Biochemist: The target is bS16, a protein of the small bacterial ribosomal subunit.

Its sequence: MAVKLRLKRVGARNTPAYRIVATDGRNPRDGRPKEELGTYEPLSKNEPNFSINLERAEYWLSVGAQPSDTVRSFIRKARRASKAADA

The starting antibody Fv: VH: EVQLVESGGGLVKPGGSLRLSCAASGFKVRKNTMHWVRQTPEKRLEWVATIEADSGETYFPDSVKGRFTISRDNAKNSLYLQMNSLRAEDTAVYYCARGYPLVVIMKHHPITVWGQGTTVTVSS VL: DIVMTQTPLSLSVTPGQPASISCKSSQRLPWIRGSINLNWYLQKPGQSPQLLIYYVKYRRSGVPDRFSGSGSGTDFTLKISRVEAEDVGVYYCMQMDQYPFTFGGGTKVEIK

Predicted starting complex, target first:
């Protein structure tokens, strides 16, 4: 069963907040993830309003993890910044 | 291969000056936040200068502010530390260092690459 | 300035035994976007420092899983679950939350 890279809700009812997690696809949504990779606060005024550990995300992708569309978008943005530093 | 190679260290009398150089390969100095960090004879590590990626904003601790200048030459892909008014307490091994955006959103990136260091001795 | 205090100053460890190194900051290091900017370096004999652990808990690629980091607030810990001969050297914590960036005084780890 493949590992998933997805959002885990941790915010209050009126204050949505998420952890970006690597988790077993069979685990309950609220179960303990294999690793926490970052945060996402959709109502935050920060730009960008998420953070992600690209090094750890790339590891999980290399072993077959499947990212959600939202997490894939975050990874793409993080990769762009990393490429600028590596240029 | 990412590499940093320092040069320009040596023996200098108090009040003297030295310019350290750091040749970088495998990445562009302008696109990376770069630092100088020194290690004293007592093996303490001390941060001494930062130049930020792109903007080129510079930062120094009070112990060297006004005496040291950090700069880069993007055509030569090199980083420099100009040290003036040297004191005995500036005696150290000086490392060139690269910050890398492992978590790209964070403002201050971890130092991921260090050079081998160049030794500065300030003695009468 | 944030003062980083490491204890102990040195450790002499039997191979295969655990080691634990403490790093305390003189003021709270904040959570910024889910991370605390506290990093750990190892300087092996005759080498430059190398990054082991960043943002408290993430292992740098290539670092064995016997290394782990934890902590928050002012108290941070690096643990080596089973010390091996290649782990000998001086360990430093470093905060990069605010200027001036500061290091702990170092902890020398030796095999006895």
């Amino acid at each position: 069963m493949a590992v998933k890279l997805r959002l885990k809700r941790v915010g209050a009812r009126n204050t949505p907040a998420y952890r970006i997690v690597a988790t077993d696809g069979r685990n309950p949504r609220d179960g303990r993830p294999k690793e926490e990779l970052g945060t996402y606060e959709p109502l935050s005024k920060n730009e960008p309003n998420f953070s992600i550990n690209l090094e750890r995300a790339e590891y999980w992708l290399s072993v077959g993890a499947q990212p959600s569309d939202t997490v894939r978008s975050f990874i793409r943005k993080a990769r762009r910044a990393s490429k600028a530093a590596d240029a | 291969e990412v590499q940093l190679v320092e040069s320009g260290g040596g023996l200098v009398k108090p009040g003297g000056s030295l310019r350290l150089s750091c040749a970088a390969s495998g990445f562009k100095v302008r696109k990376n936040t770069m630092h100088w960090v020194r290690q004293t004879p007592e093996k303490r590590l001390e941060w001494v200068a930062t130049i930020e990626a792109d903007s080129g904003e510079t930062y120094f601790p009070d112990s060297v502010k006004g005496r040291f200048t950090i700069s880069r030459d993007n055509a030569k892909n090199s980083l420099y530390l100009q040290m003036n008014s040297l004191r005995a307490e500036d005696t150290a091994v000086y490392y060139c260092a690269r910050g890398y955006p492992l978590v790209v959103i964070m403002k201050h990136h971890p130092i991921t690459v260090w050079g081998q260091g160049t030794t500065v001795t300030v003695s009468s | 300035d944030i003062v980083m205090t490491q204890t102990p100053l040195s450790l002499s460890v039997t191979p295969g035994q655990p080691a634990s190194i403490s790093c305390k900051s003189s003021q709270r290091l904040p959570w910024i976007r889910g991370s605390i900017n506290l990093n750990w370096y190892l300087q092996k004999p005759g080498q430059s420092p190398q990054l082991l652990i960043y943002y408290v808990k993430y292992r740098r690629s290539g670092v064995p899983d016997r290394f782990s980091g934890s902590g928050s607030g002012t108290d941070f810990t690096l643990k080596i679950s089973r010390v091996e001969a290649e782990d000998v050297g001086v360990y430093y914590c470093m905060q990069m939350d605010q200027y001036p960036f500061t290091f702990g005084g170092g902890t020398k780890v030796e095999i006895k």

Where is the site?

Structural biologist: It spans the strands and loop from E35 to N53, the helix starting at L54, and the C-terminal helix. Those are target residues; antibody residues always carry HC or LC, for heavy or light chain, and are numbered sequentially along each chain. All structures and outcomes here come from a prediction model, and real binding may differ.

Biochemist: How does the first candidate, HC Y100N + LC S35F, fare?

Structural biologist: It is strongly favored by the calculation and becomes the running best. HC N100 gives up tyrosine's hydrogen bonds to S82 and D86, but LC F35 lies against G38, S51 and N53, where serine made no lasting contact. The new packing may outweigh the loss.

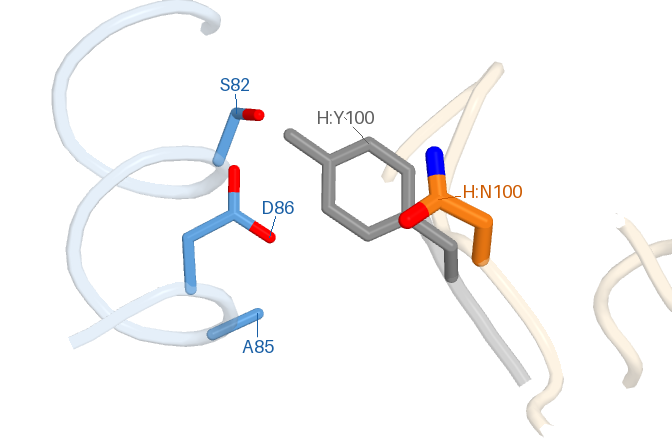
HC Y100N near S82, A85 and D86, with the old side chain gray, the new one orange and target residues blue. Dashes in these pictures mark polar contacts in a single prediction; some don't hold up in repeat predictions, and the text doesn't count them.

Biochemist: What about HC N100Y + LC W31E on top of that?

Structural biologist: The pair is predicted to strengthen binding and is carried forward. The restored tyrosine rests on A85 and D86 and hydrogen-bonds to D86. LC position 31 has no stable target contact before or after, though it could contribute indirectly.

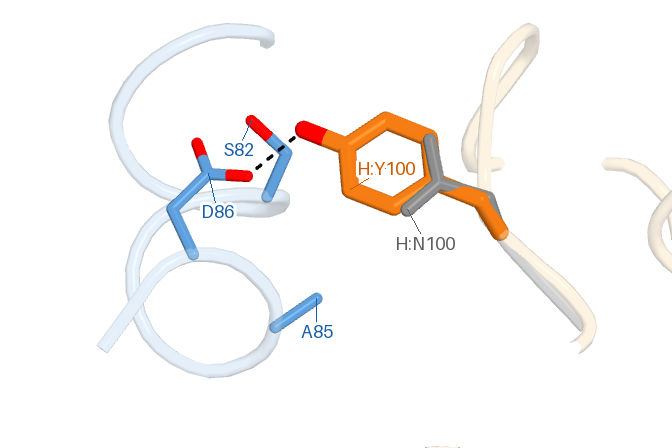
HC N100Y near S82, A85 and D86.

Biochemist: And HC L102N + LC R59W?

Structural biologist: The calculation strongly disfavors it. HC N102 keeps the backbone hydrogen bond to L54 but loses packing on E55, while LC W59, like the arginine, only grazes E55 and R56. Contacts along the C-terminal helix also shift, so the cause is unclear.

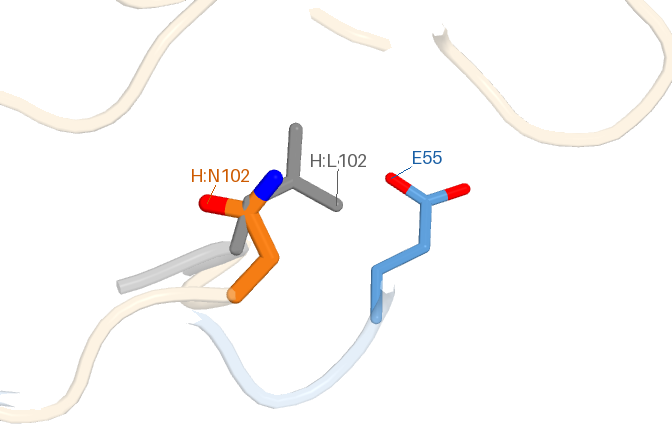
HC L102N beside E55.

Biochemist: What happens with HC V103G + LC R33S?

Structural biologist: Binding is far less likely, by the model, which finds no reliable placement for the antibody. HC V103 normally touches I52 and N53, and LC R33 hydrogen-bonds to T39, P48, F50 and S51. Smaller side chains may remove support in both places.

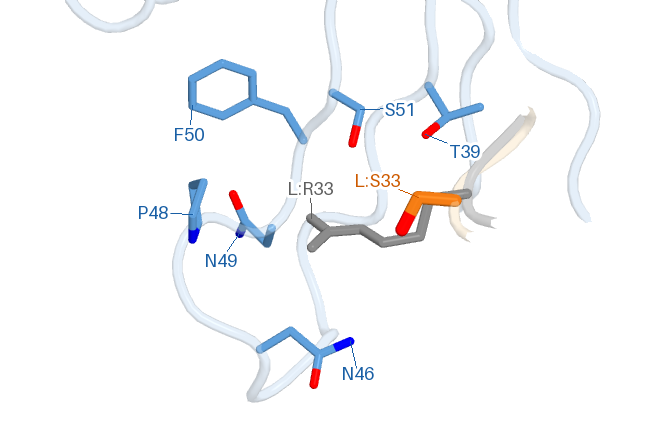
LC R33S with T39, N46, P48, F50 and S51.

Biochemist: How about larger side chains, HC N32W + LC R33Y?

Structural biologist: They are predicted to weaken binding greatly, and the complex becomes uncertain. The mutations replace HC N32, which hydrogen-bonds to the A85 backbone, and the same arginine. Tyrosine probably cannot match arginine's ability to donate to several backbone carbonyls.

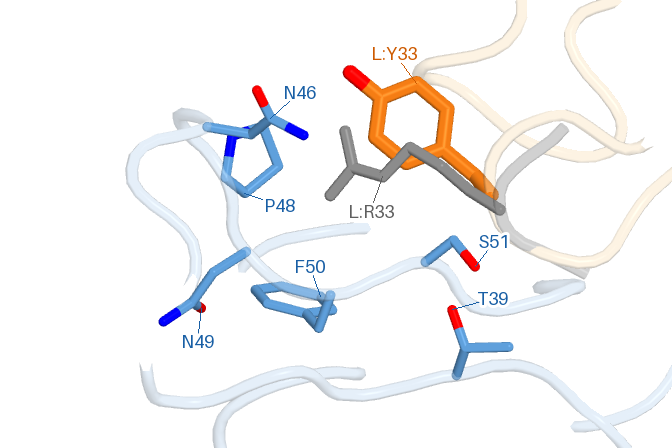
LC R33Y with T39, N46, P48, F50 and S51.

Biochemist: What does HC Y100H + HC P101L do?

Structural biologist: It makes binding less likely, by the model. Histidine loses tyrosine's hold on A85 and D86, and leucine touches A81 where proline touched A85. The loop may fit the helix end less well.

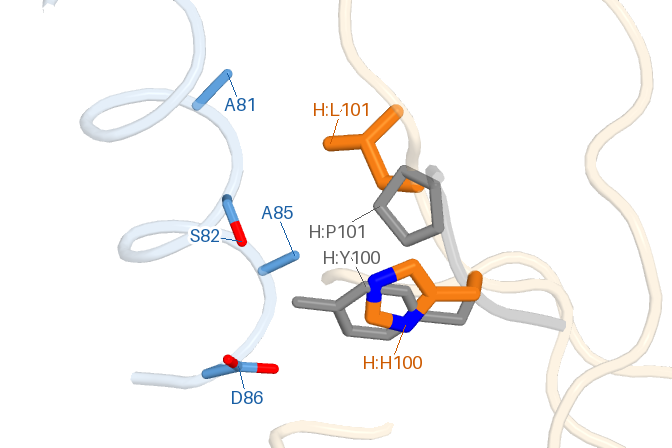
HC Y100H + HC P101L beside A81, S82, A85 and D86.

Biochemist: And HC F27T + LC Y58K?

Structural biologist: That candidate is heavily disfavored by the calculation, with no dependable structure. In the running best, LC Y58 lies against E35 and hydrogen-bonds to the E36 backbone. HC F27 hardly reaches the target but might support its own loop.

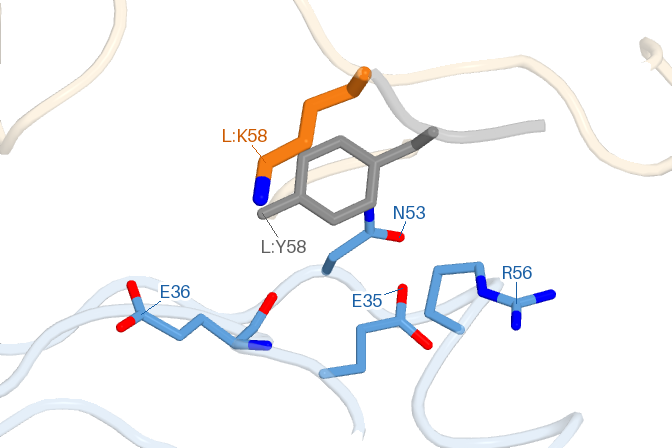
LC Y58K among E35, E36, N53 and R56.

Biochemist: What comes of HC R98I + LC F35N?

Structural biologist: Predicted binding weakens sharply, and the model cannot settle on an arrangement. The pair removes the arginine bonded to the A85 backbone and the ring covering G38, S51 and N53. Either loss could matter.

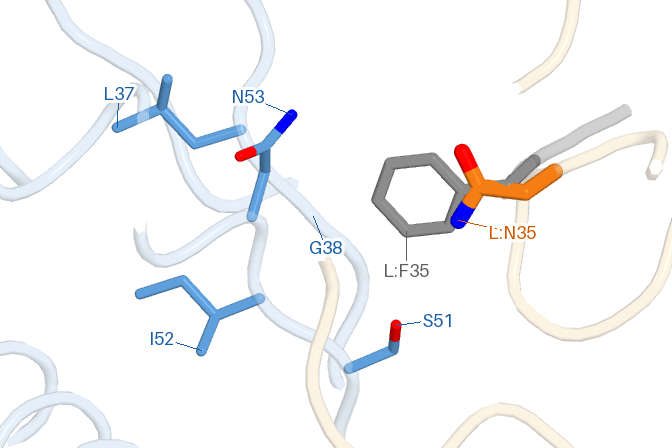
LC F35N near G38, S51 and N53.

Biochemist: How does HC N32M + HC L102H compare?

Structural biologist: By the model, it is much less likely to bind. Histidine gains a hydrogen bond to E55, but methionine loses asparagine's bond to A85, and HC R98 and HC Y100 lose theirs nearby. The new bond apparently cannot offset a looser grip on the helix end.

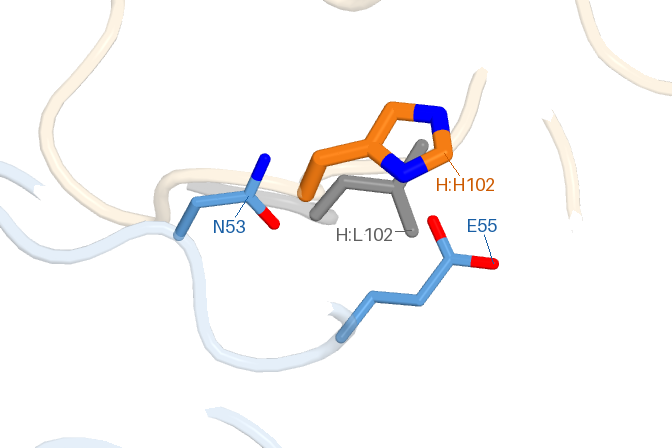
HC L102H beside N53 and E55.

Biochemist: And HC V104L + LC R60N?

Structural biologist: The calculation disfavors it by a wide margin. Leucine keeps valine's contact with A81 but not S82, and neutral asparagine loses arginine's salt bridge to E55. Hydrogen bonds to the A85 backbone also disappear.

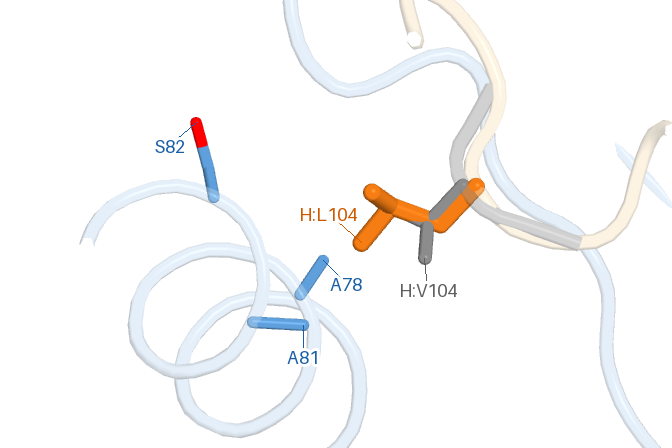
HC V104L facing A78, A81 and S82.

Biochemist: What about LC G34Y + LC Y58H?

Structural biologist: Binding is predicted to be far weaker. The new tyrosine reaches R19, E36, G38 and T39, where glycine only brushed T39. However, histidine trades contacts with E35 and E36 for a hydrogen bond to N53, and LC R33 loses its backbone bond to T39. The added bulk may distort the loop.

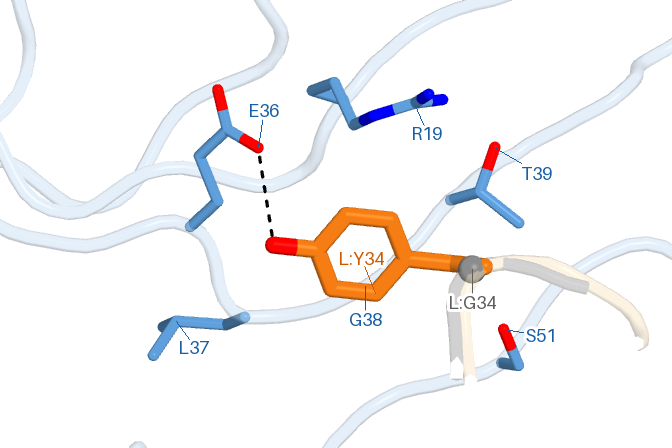
LC G34Y among R19, E36, G38 and T39.

Biochemist: Where does HC K28W + HC R98Q land?

Structural biologist: It is disfavored by the calculation. Tryptophan rests on A87, which lysine scarcely reached, but glutamine loses arginine's bond to the A85 backbone. Packing on the terminal residue may be poor compensation.

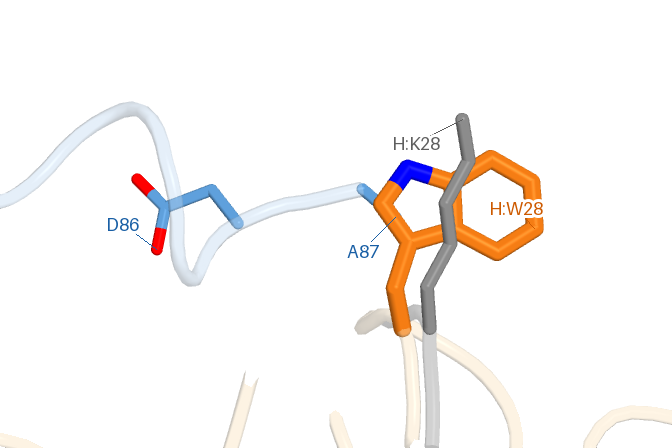
HC K28W beside D86 and A87.

Biochemist: And HC V103N + LC R33Y?

Structural biologist: The model makes this one far less likely to bind and gives no trustworthy complex. Valine's packing on I52 and N53 and arginine's hydrogen bonds are both at stake. Each replacement of LC R33 ends this way, which suggests an anchor, although it never changes alone.

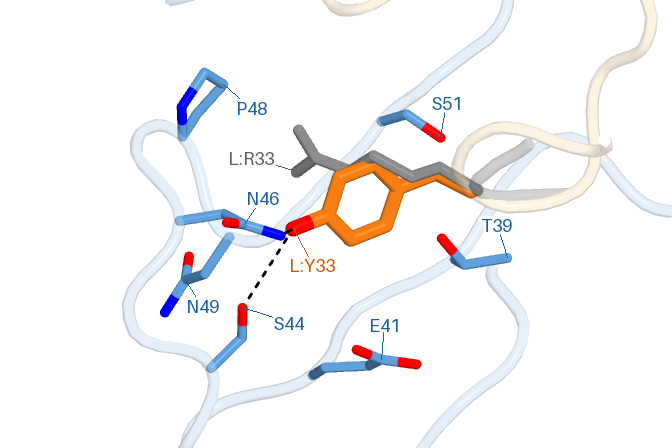
LC R33Y with T39, N46, P48 and S51.

Biochemist: What is the effect of HC K31R + LC R60Y?

Structural biologist: It is predicted to weaken binding substantially. HC R31 only skims A84, where lysine packed. LC Y60 still lies against E55 but cannot form the salt bridge, so charge seems to matter there.

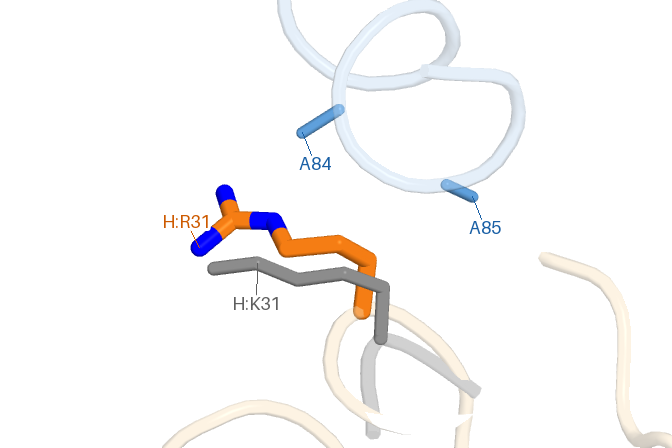
HC K31R near A84 and A85.

Biochemist: How about HC V104Y + LC Y58F?

Structural biologist: The calculation rates it about level, so the running best stays. HC Y104 reaches beyond valine's patch to P48, F50, I52 and A78, while LC F58 keeps E35 but lacks the hydroxyl to bond with E36. Gains and losses may cancel.

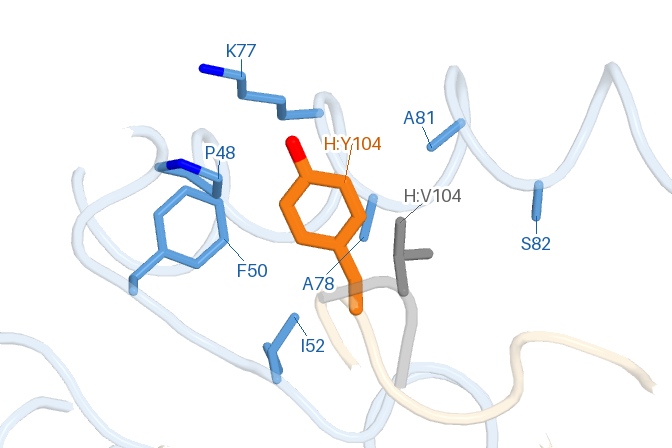
HC V104Y among P48, F50, I52, A78 and A81.

Biochemist: And HC K31R + HC L102I?

Structural biologist: This candidate is more likely to bind, by the model, and becomes the running best. Arginine touches A84 as lysine did, and isoleucine keeps the backbone bond to L54 while losing contact with E55, so the contacts do not explain the gain. Since HC R31 is tolerated here, LC R60Y is the likelier cause of the earlier setback.

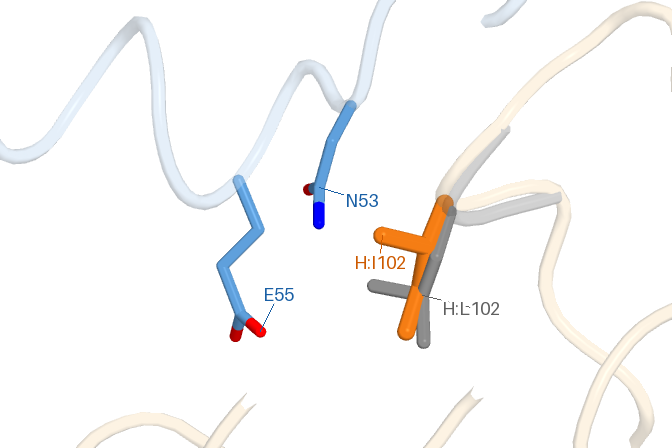
HC L102I beside N53 and E55.

Biochemist: What does HC K28Q + HC I105N do?

Structural biologist: Predicted binding is essentially unchanged, and the pair is not kept. Glutamine settles against A87. Asparagine keeps isoleucine's contact with P48 and trades S51 for a hydrogen bond to the F50 backbone, while packing on A81, S82 and A84 is lost elsewhere.

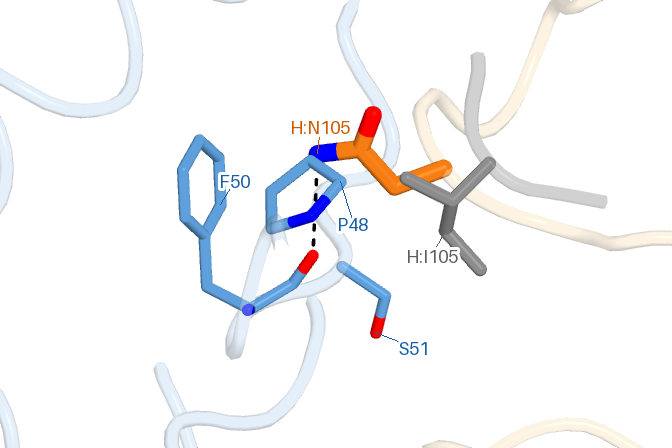
HC I105N near P48, F50 and S51.

Biochemist: Which design ranks highest overall?

Structural biologist: The one carrying HC K31R + HC L102I + LC W31E + LC S35F. The calculation strongly favors it over the start, and its interface is predicted with confidence.

Its sequence: VH: EVQLVESGGGLVKPGGSLRLSCAASGFKVRRNTMHWVRQTPEKRLEWVATIEADSGETYFPDSVKGRFTISRDNAKNSLYLQMNSLRAEDTAVYYCARGYPIVVIMKHHPITVWGQGTTVTVSS VL: DIVMTQTPLSLSVTPGQPASISCKSSQRLPEIRGFINLNWYLQKPGQSPQLLIYYVKYRRSGVPDRFSGSGSGTDFTLKISRVEAEDVGVYYCMQMDQYPFTFGGGTKVEIK

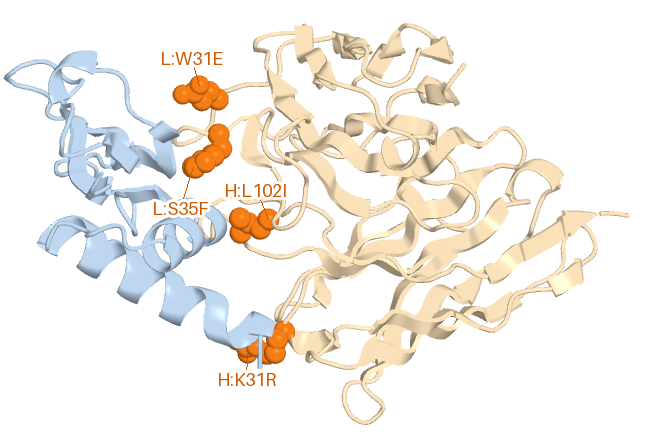
The final complex, with the target pale blue, the binder pale orange and side chains that differ from the start as orange spheres.

Biochemist: So what does this target want from a binder?

Structural biologist: The mutations come in pairs, so individual roles are inferred. At the helix end, the predictions favor hydrogen-bond donors for A85 and D86: HC N32, HC R98 and HC Y100. In the middle, they favor aliphatic residues, with HC I102 bonding through its backbone to L54 and HC V103 against I52 and N53.

On the light chain, they favor arginine at LC 33 for the backbone of P48 and F50, an aromatic ring at LC 35 over G38 and N53, and tyrosine or perhaps phenylalanine at LC 58 against E35. E55 is best met by the positive charge of LC R60, alongside hydrogen bonds from LC Y54 and LC S61.

HC 104 and HC 105 appear to allow some variation. The predictions argue against replacing LC R33 or LC R60, putting polar residues at HC 102, or adding bulk at the expense of existing hydrogen bonds.